# Reading an antibody's interface with the NLRP9 pyrin domain

The target was the pyrin domain of bovine NACHT, LRR and PYD domains-containing protein 9: MAESFFSDFGLLWYLEELKKEEFWKFKELLKQEPLKLKLKPIPWTELKKASRENVSKLLSKHYPGKLAWDVTLNLFLQISRDDLWRKARNEIRQ

The starting binder was this antibody Fv: VH: QVQLQQSGPRLVRPSQTLSLTCAISGDSVTNSSVYWSWIRQSPSRGLEWLGRTQYFEGWDNDYAVSVKSRITVNPDTSRNQFTLQLNSVTPEDTALYYCARDVRKRSRGTLYFDYWGQGTLVTVSS VL: QSALTQPASVSGSPGQSITISCTGTSSNIGRINYVSWYQQHPDKAPKVLLYEVSKRPSGVSSRFSGSKSGNTASLTISGLQAEDQADYHCSSAHSPRSIVFGGGTKLTVL

Modelled complex:
Amino acid sequence: MAESFFSDFGLLWYLEELKKEEFWKFKELLKQEPLKLKLKPIPWTELKKASRENVSKLLSKHYPGKLAWDVTLNLFLQISRDDLWRKARNEIRQ
Amino acid sequence: QVQLQQSGPRLVRPSQTLSLTCAISGDSVTNSSVYWSWIRQSPSRGLEWLGRTQYFEGWDNDYAVSVKSRITVNPDTSRNQFTLQLNSVTPEDTALYYCARDVRKRSRGTLYFDYWGQGTLVTVSS
Amino acid sequence: QSALTQPASVSGSPGQSITISCTGTSSNIGRINYVSWYQQHPDKAPKVLLYEVSKRPSGVSSRFSGSKSGNTASLTISGLQAEDQADYHCSSAHSPRSIVFGGGTKLTVL
């Protein structure tokens, strides 16, 4: 039985913890924050109406492996969700 | 080898604060690979997770929604223990209280409660 | 009420197998594999039997097995013995912040 994890359930679980306003701000910041990491942003047309589940899949598709978490963690700090930032770092550390 | 020893009063009046202590031996309250939880049990609600504390680059506490306005879990590194405070109790808070260690898989978070204290029956009545 | 639904009681005879169910939602059991099971004898603290649906900690008999399908996790006890008479509780992570338990199942060995 494999306990793999960077599945959509991992990112999705954390996105589900965002309030509606926080999730909208998360998506807004996705327009430009990946550029600071020299990563190509996900097109706004794909993000604008995306659900939390869709966003988790988009993050994994566009930012392979650990990159999806690096982007997500940075955004948690930007929206003042340091609690989610710490929890996710705690979970994914080796 | 790990042992959790509970202490605290068994009778508390309504509107007062319930306080319990869990002393840890065989492990450290600052062990960043585990969480330290409080769980209670009553005939009407069964087992109910109340909250936890964990040290990882700082202290992180989580509380069940049902009690989060009244609960505090405090670690004490000097005595290697952690405490439960539950404010403004009512007879509905009468229960058998347990502390427990919450084992986590390093990359995936909490898996299960592997060590439990002996239990403390707390009665809330006038 | 409990976030996870278990039958209030089940019974079986020595040597038989029984199964205890634990039903949640697509948001917890249906989405993740952080399901654990606990055995509790009268006047004792719970003792873990299974974690991550089907994994057994060291020292737990192979007579205890677990599975999950959809929103329902199951504990199966094979070769029932008198000492298996106890309460059984399931648990799942509800969110990064919280853990939930089922209502408990009383197993009677007749």

Numbering runs sequentially along each chain. Binder residues are marked heavy or light, and all others belong to the target. Every structure and outcome here was predicted by computation, and none was measured.

At the outset, the light chain rested against F9 and W13 on a target helix, while light R97 formed salt bridges with E17 and D83. The heavy chain met a basic stretch containing K87, R89 and R93.

## The light CDR3 loop

We began with light E52→Y + light P96→R. Introducing these edits kept predicted affinity about level, so the start remained the running best. Light 52 made no lasting contact either way. Light 96 exchanged packing against W13 for a salt bridge with E17, and the binder shifted, apparently an even trade.

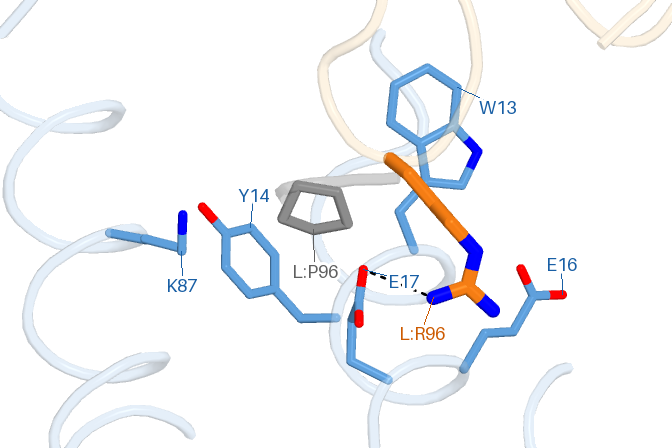
Light P96→R near target W13 and E17, with the old side chain gray, the new one orange and target residues blue. These views use one predicted model apiece and draw its polar contacts as dashes; the text goes by what most predictions agree on, which may be fewer bonds.

Light A93→Y rendered the binder neither more nor less potent in predicted binding, and was set aside. Alanine had no consistent partner, whereas tyrosine lay against F9 and W13. However, light R31 and light S95 lost contact with those same rings, perhaps cancelling the gain.

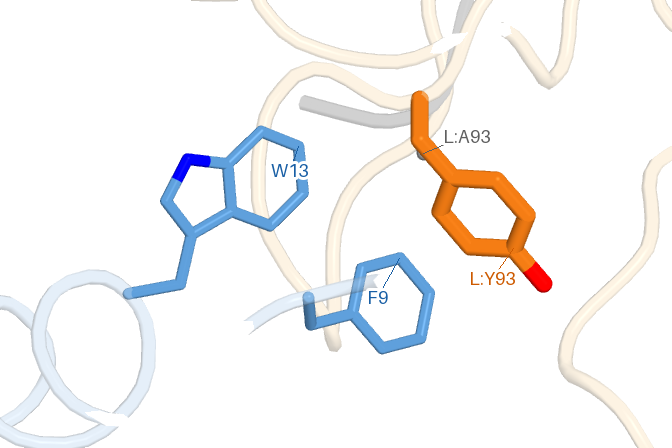
Light A93→Y beside target F9 and W13.

## The heavy CDR3 loop

With heavy K105→N + heavy R106→I + heavy S107→V, affinity was expected to increase greatly, and this design became the running best. The binder settled into a different pose. Heavy 105, previously unengaged, hydrogen-bonded to the backbone of E91. Heavy 106, once a positive charge beside the positive R93, now packed against G10, W13 and Y14.

Heavy 107, also previously unengaged, nestled among F6, W69, A88, E91 and I92, pairing its backbone with that of S7. Relieving repulsion and filling a largely hydrophobic pocket plausibly both helped, though no single edit could take the credit.

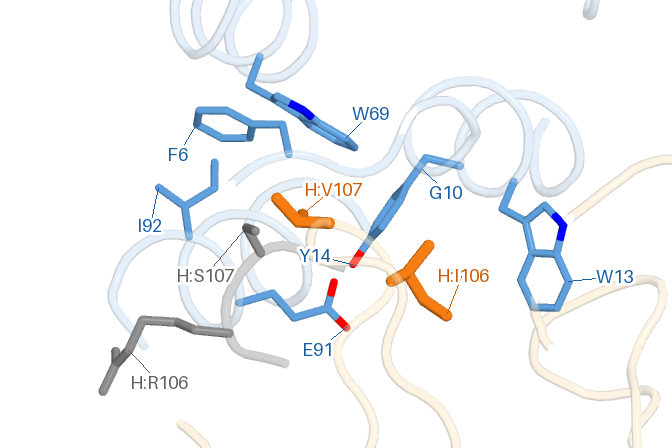
Heavy R106→I + heavy S107→V among target F6, W13, Y14, W69 and I92, with the old binder overlaid on the new pose.

## The light chain along the W13 helix

Next came the light I32→L variant, whose modelled binding was stronger than that of the running best, so it was carried forward. Leucine retained the contacts with F9 and W13 and added L12. Its different branching may have suited this nonpolar surface.

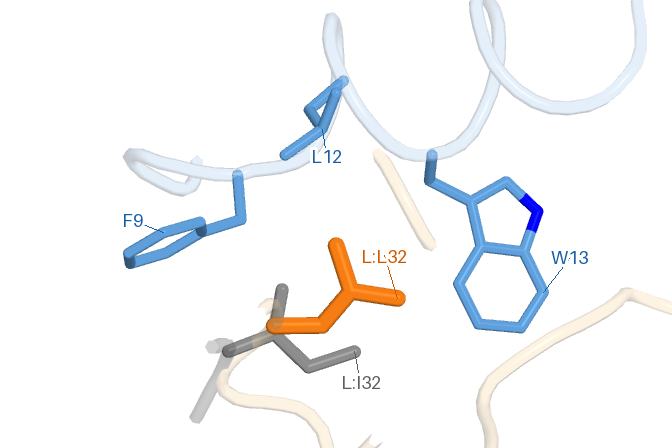
Light I32→L beside target F9, L12 and W13.

Carrying light R97→K, the modelled complex appeared less stable than the running best, and arginine stayed. Both side chains formed a salt bridge with E17, so the local contacts did not explain the decline. Farther away, heavy E57 lost its bridge to R89, which may have contributed.

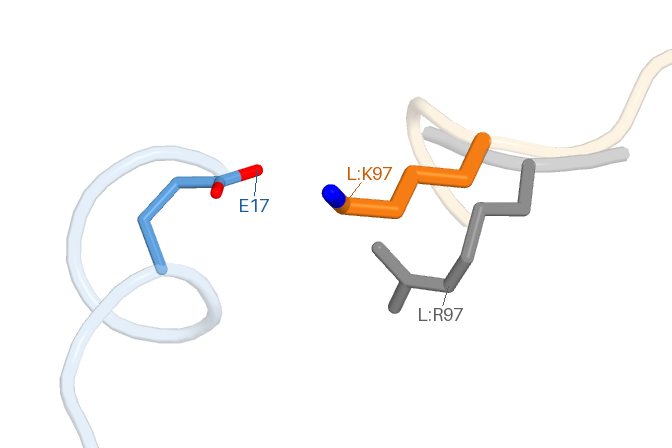
Light R97→K near target E17, with the old binder overlaid on the new pose.

Consider light L32→G + light P96→L, which improved predicted binding and gave us a new running best. Glycine surrendered the packing at light 32, merely grazing F9. Meanwhile, light 96 went from touching W13 and E17 to lying against Y14, E17 and K87. That broader reach might have outweighed the loss, but neither edit was tried alone.

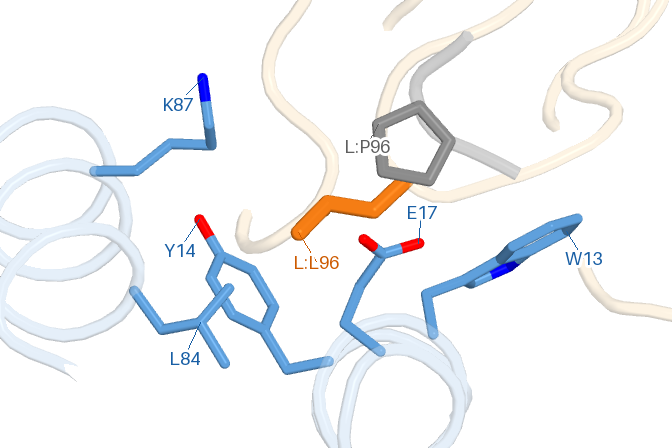
Light P96→L among target W13, Y14, E17 and K87.

Introducing light A93→W lowered predicted affinity, and the edit was dropped. By now the alanine sat against W13; tryptophan met F9 instead, and light R31 lost its own F9 contact. As with tyrosine earlier, a large ring seemed to rearrange the packing without strengthening it.

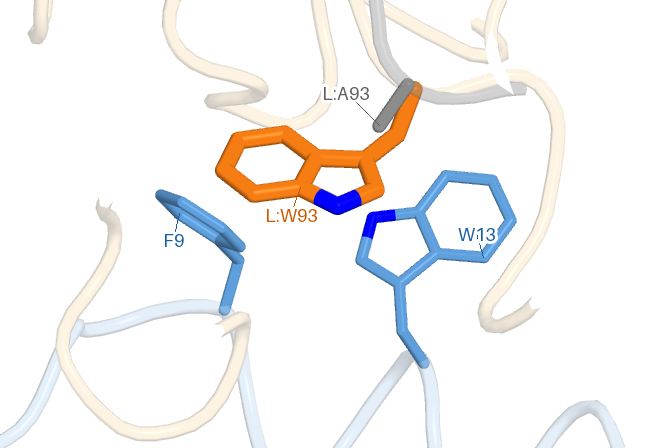
Light A93→W beside target F9 and W13.

Light S95→N rendered the binder slightly less potent in predicted binding, so serine remained. Both residues only brushed W13 and E17. Among scattered changes elsewhere, heavy D62 lost a salt bridge and light R31 gained one, leaving no clear explanation.

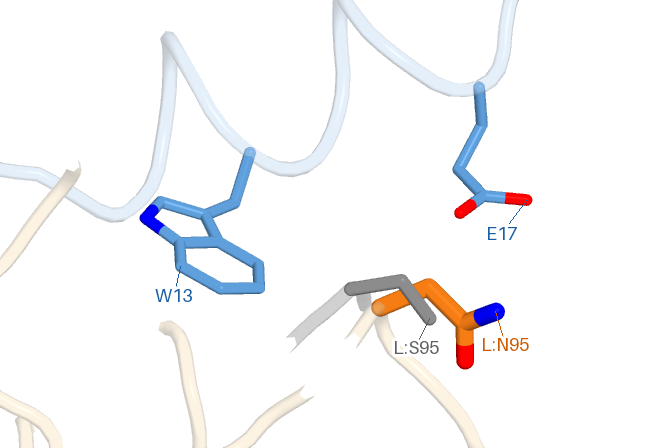
Light S95→N near target W13 and E17.

## The CDR1 loops and the E17 salt bridge

With heavy S32→N + light S27→M, affinity was expected to stay put, and neither edit was kept. Heavy 32 preserved its hydrogen bonds to N90 and R93 and added one from its backbone to Q94, without evident benefit. Light 27 skimmed W13 before and after.

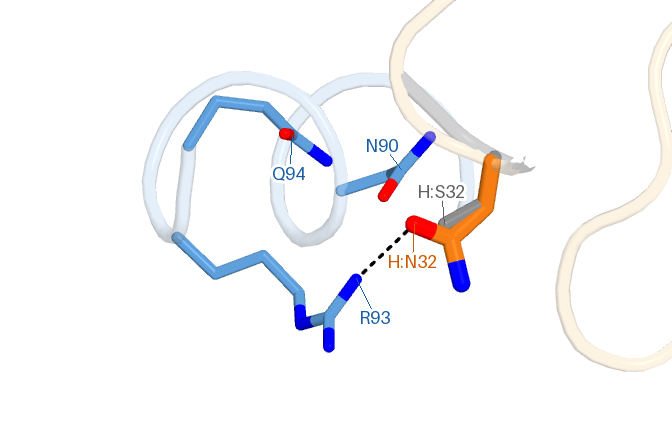
Heavy S32→N beside target N90, R93 and Q94.

The light R97→K variant was then assessed on this newer background, and its computed binding was on par with the running best, which stood. Lysine kept the E17 bridge and lost one to D83, but also escaped the like charge of K87. Those effects may have balanced here; the same edit evidently fared differently in different surroundings.

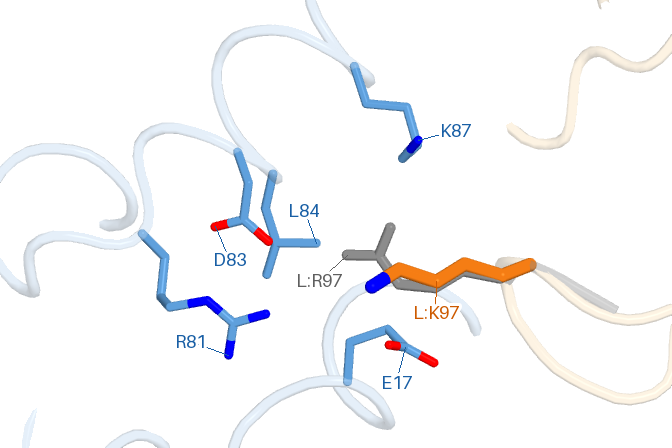
Light R97→K among target E17, R81, D83 and K87.

Carrying light Y34→V, the modelled complex appeared as stable as the running best, and tyrosine was retained. Valine gave up a hydrogen bond to S7 and contact with W13, touching F9 instead. The backbones of heavy I106 and heavy V107 gained bonds to S7, possibly compensating.

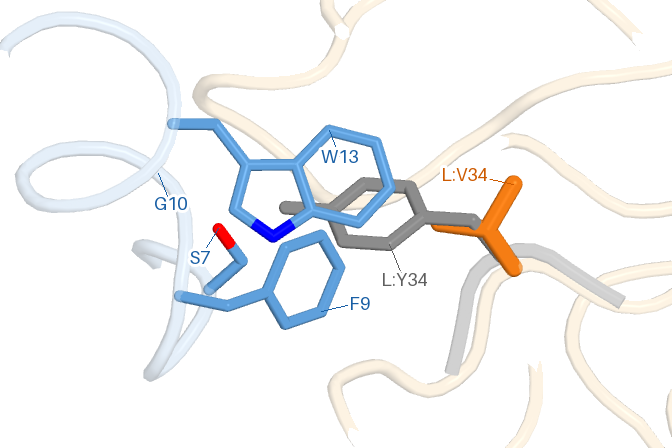
Light Y34→V near target S7, F9 and W13.

## The flanks of heavy CDR3 and the surrounding loops

Consider heavy R104→T, which slightly improved predicted binding and joined the running best. Either residue scarcely reached E91, so direct contacts offered little explanation. Shedding a positive charge near the target's basic stretch may have helped.

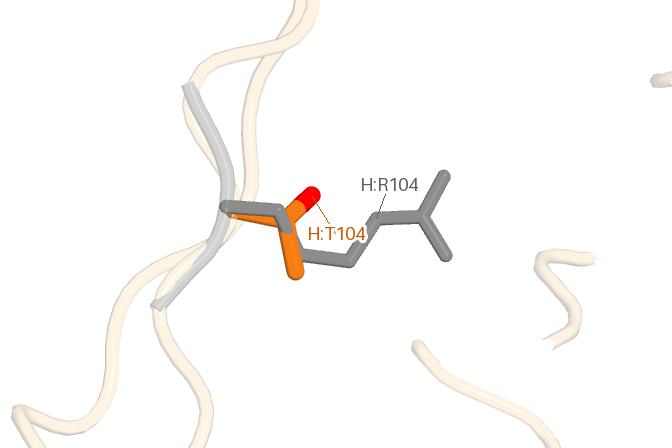
Heavy R104→T, with no target residue close enough to be drawn.

Introducing heavy Y112→E + light A93→S + light R97→K sharply lowered predicted affinity, and all were discarded. Heavy 112 had no stable target contact in either form, light 93 still met W13, and light 97 again lost its D83 bridge. Elsewhere, heavy I106 left Y14 and light R31 left L12. The loops may have lost internal support, but the responsible edit could not be isolated.

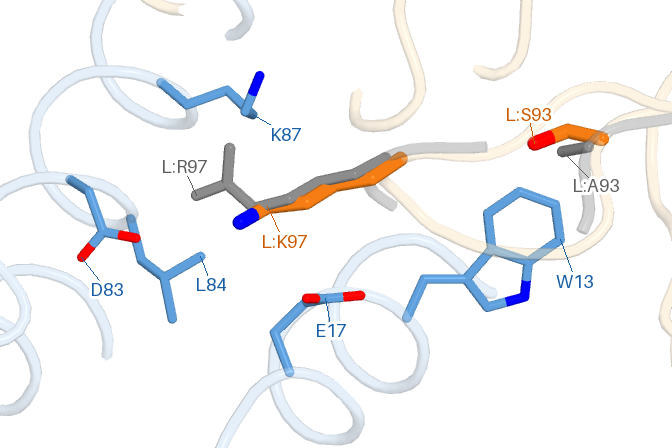
Light A93→S + light R97→K near target W13, E17 and D83.

Heavy D60→E + heavy G109→S + light G32→W rendered the binder far less potent in predicted binding, leaving the running best unchanged. Each position had made only glancing contact. Now heavy E60 bridged to K87, heavy S109 hydrogen-bonded to S7, and light W32 covered F9, L12 and W13. Yet heavy I106 and heavy V107 both lost Y14, suggesting that the added bulk disturbed the central packing.

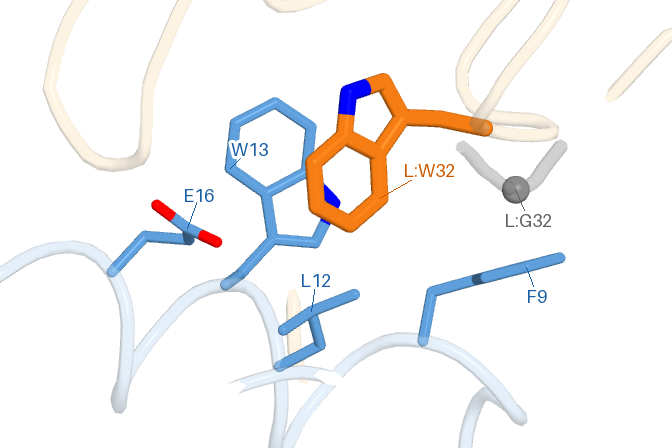
Light G32→W beside target F9, L12, W13 and E16.

## The interface as a whole

The best design overall combined heavy R104→T + heavy K105→N + heavy R106→I + heavy S107→V + light I32→G + light P96→L, and was predicted to bind far more strongly than the start.

Its sequence was: VH: QVQLQQSGPRLVRPSQTLSLTCAISGDSVTNSSVYWSWIRQSPSRGLEWLGRTQYFEGWDNDYAVSVKSRITVNPDTSRNQFTLQLNSVTPEDTALYYCARDVTNIVRGTLYFDYWGQGTLVTVSS VL: QSALTQPASVSGSPGQSITISCTGTSSNIGRGNYVSWYQQHPDKAPKVLLYEVSKRPSGVSSRFSGSKSGNTASLTISGLQAEDQADYHCSSAHSLRSIVFGGGTKLTVL

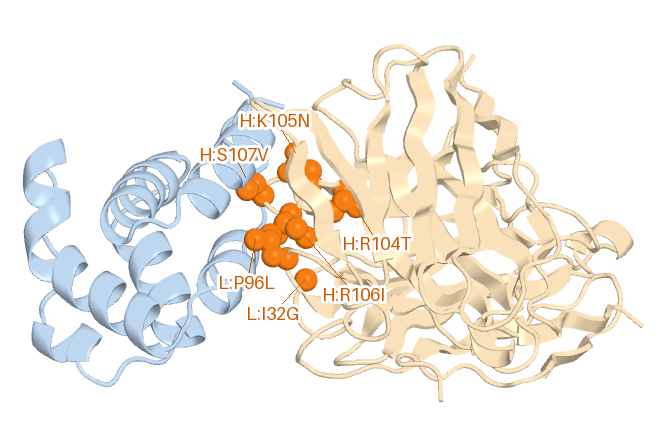
The final complex, with the target pale blue, the binder pale orange and side chains differing from the start as orange spheres.

So what did this target want? The predictions favored compact, branched hydrophobic side chains in heavy CDR3: heavy I106 against W13 and Y14, and heavy V107 among F6, Y14, W69 and I92. Beside them, the neutral, polar heavy N105 held the backbone of E91. On the light chain, they favored a small residue at light 93 facing W13, and leucine at light 96 together with glycine at light 32.

Around that core, the favored designs matched charges, with acidic heavy E57 and heavy D62 opposite R89 and K87, and basic light R97 opposite E17 and D83. The predictions argued against a run of positive charges at heavy 104 to 106, tryptophan at light 93, and combinations that added peripheral contacts while pulling heavy CDR3 away from Y14.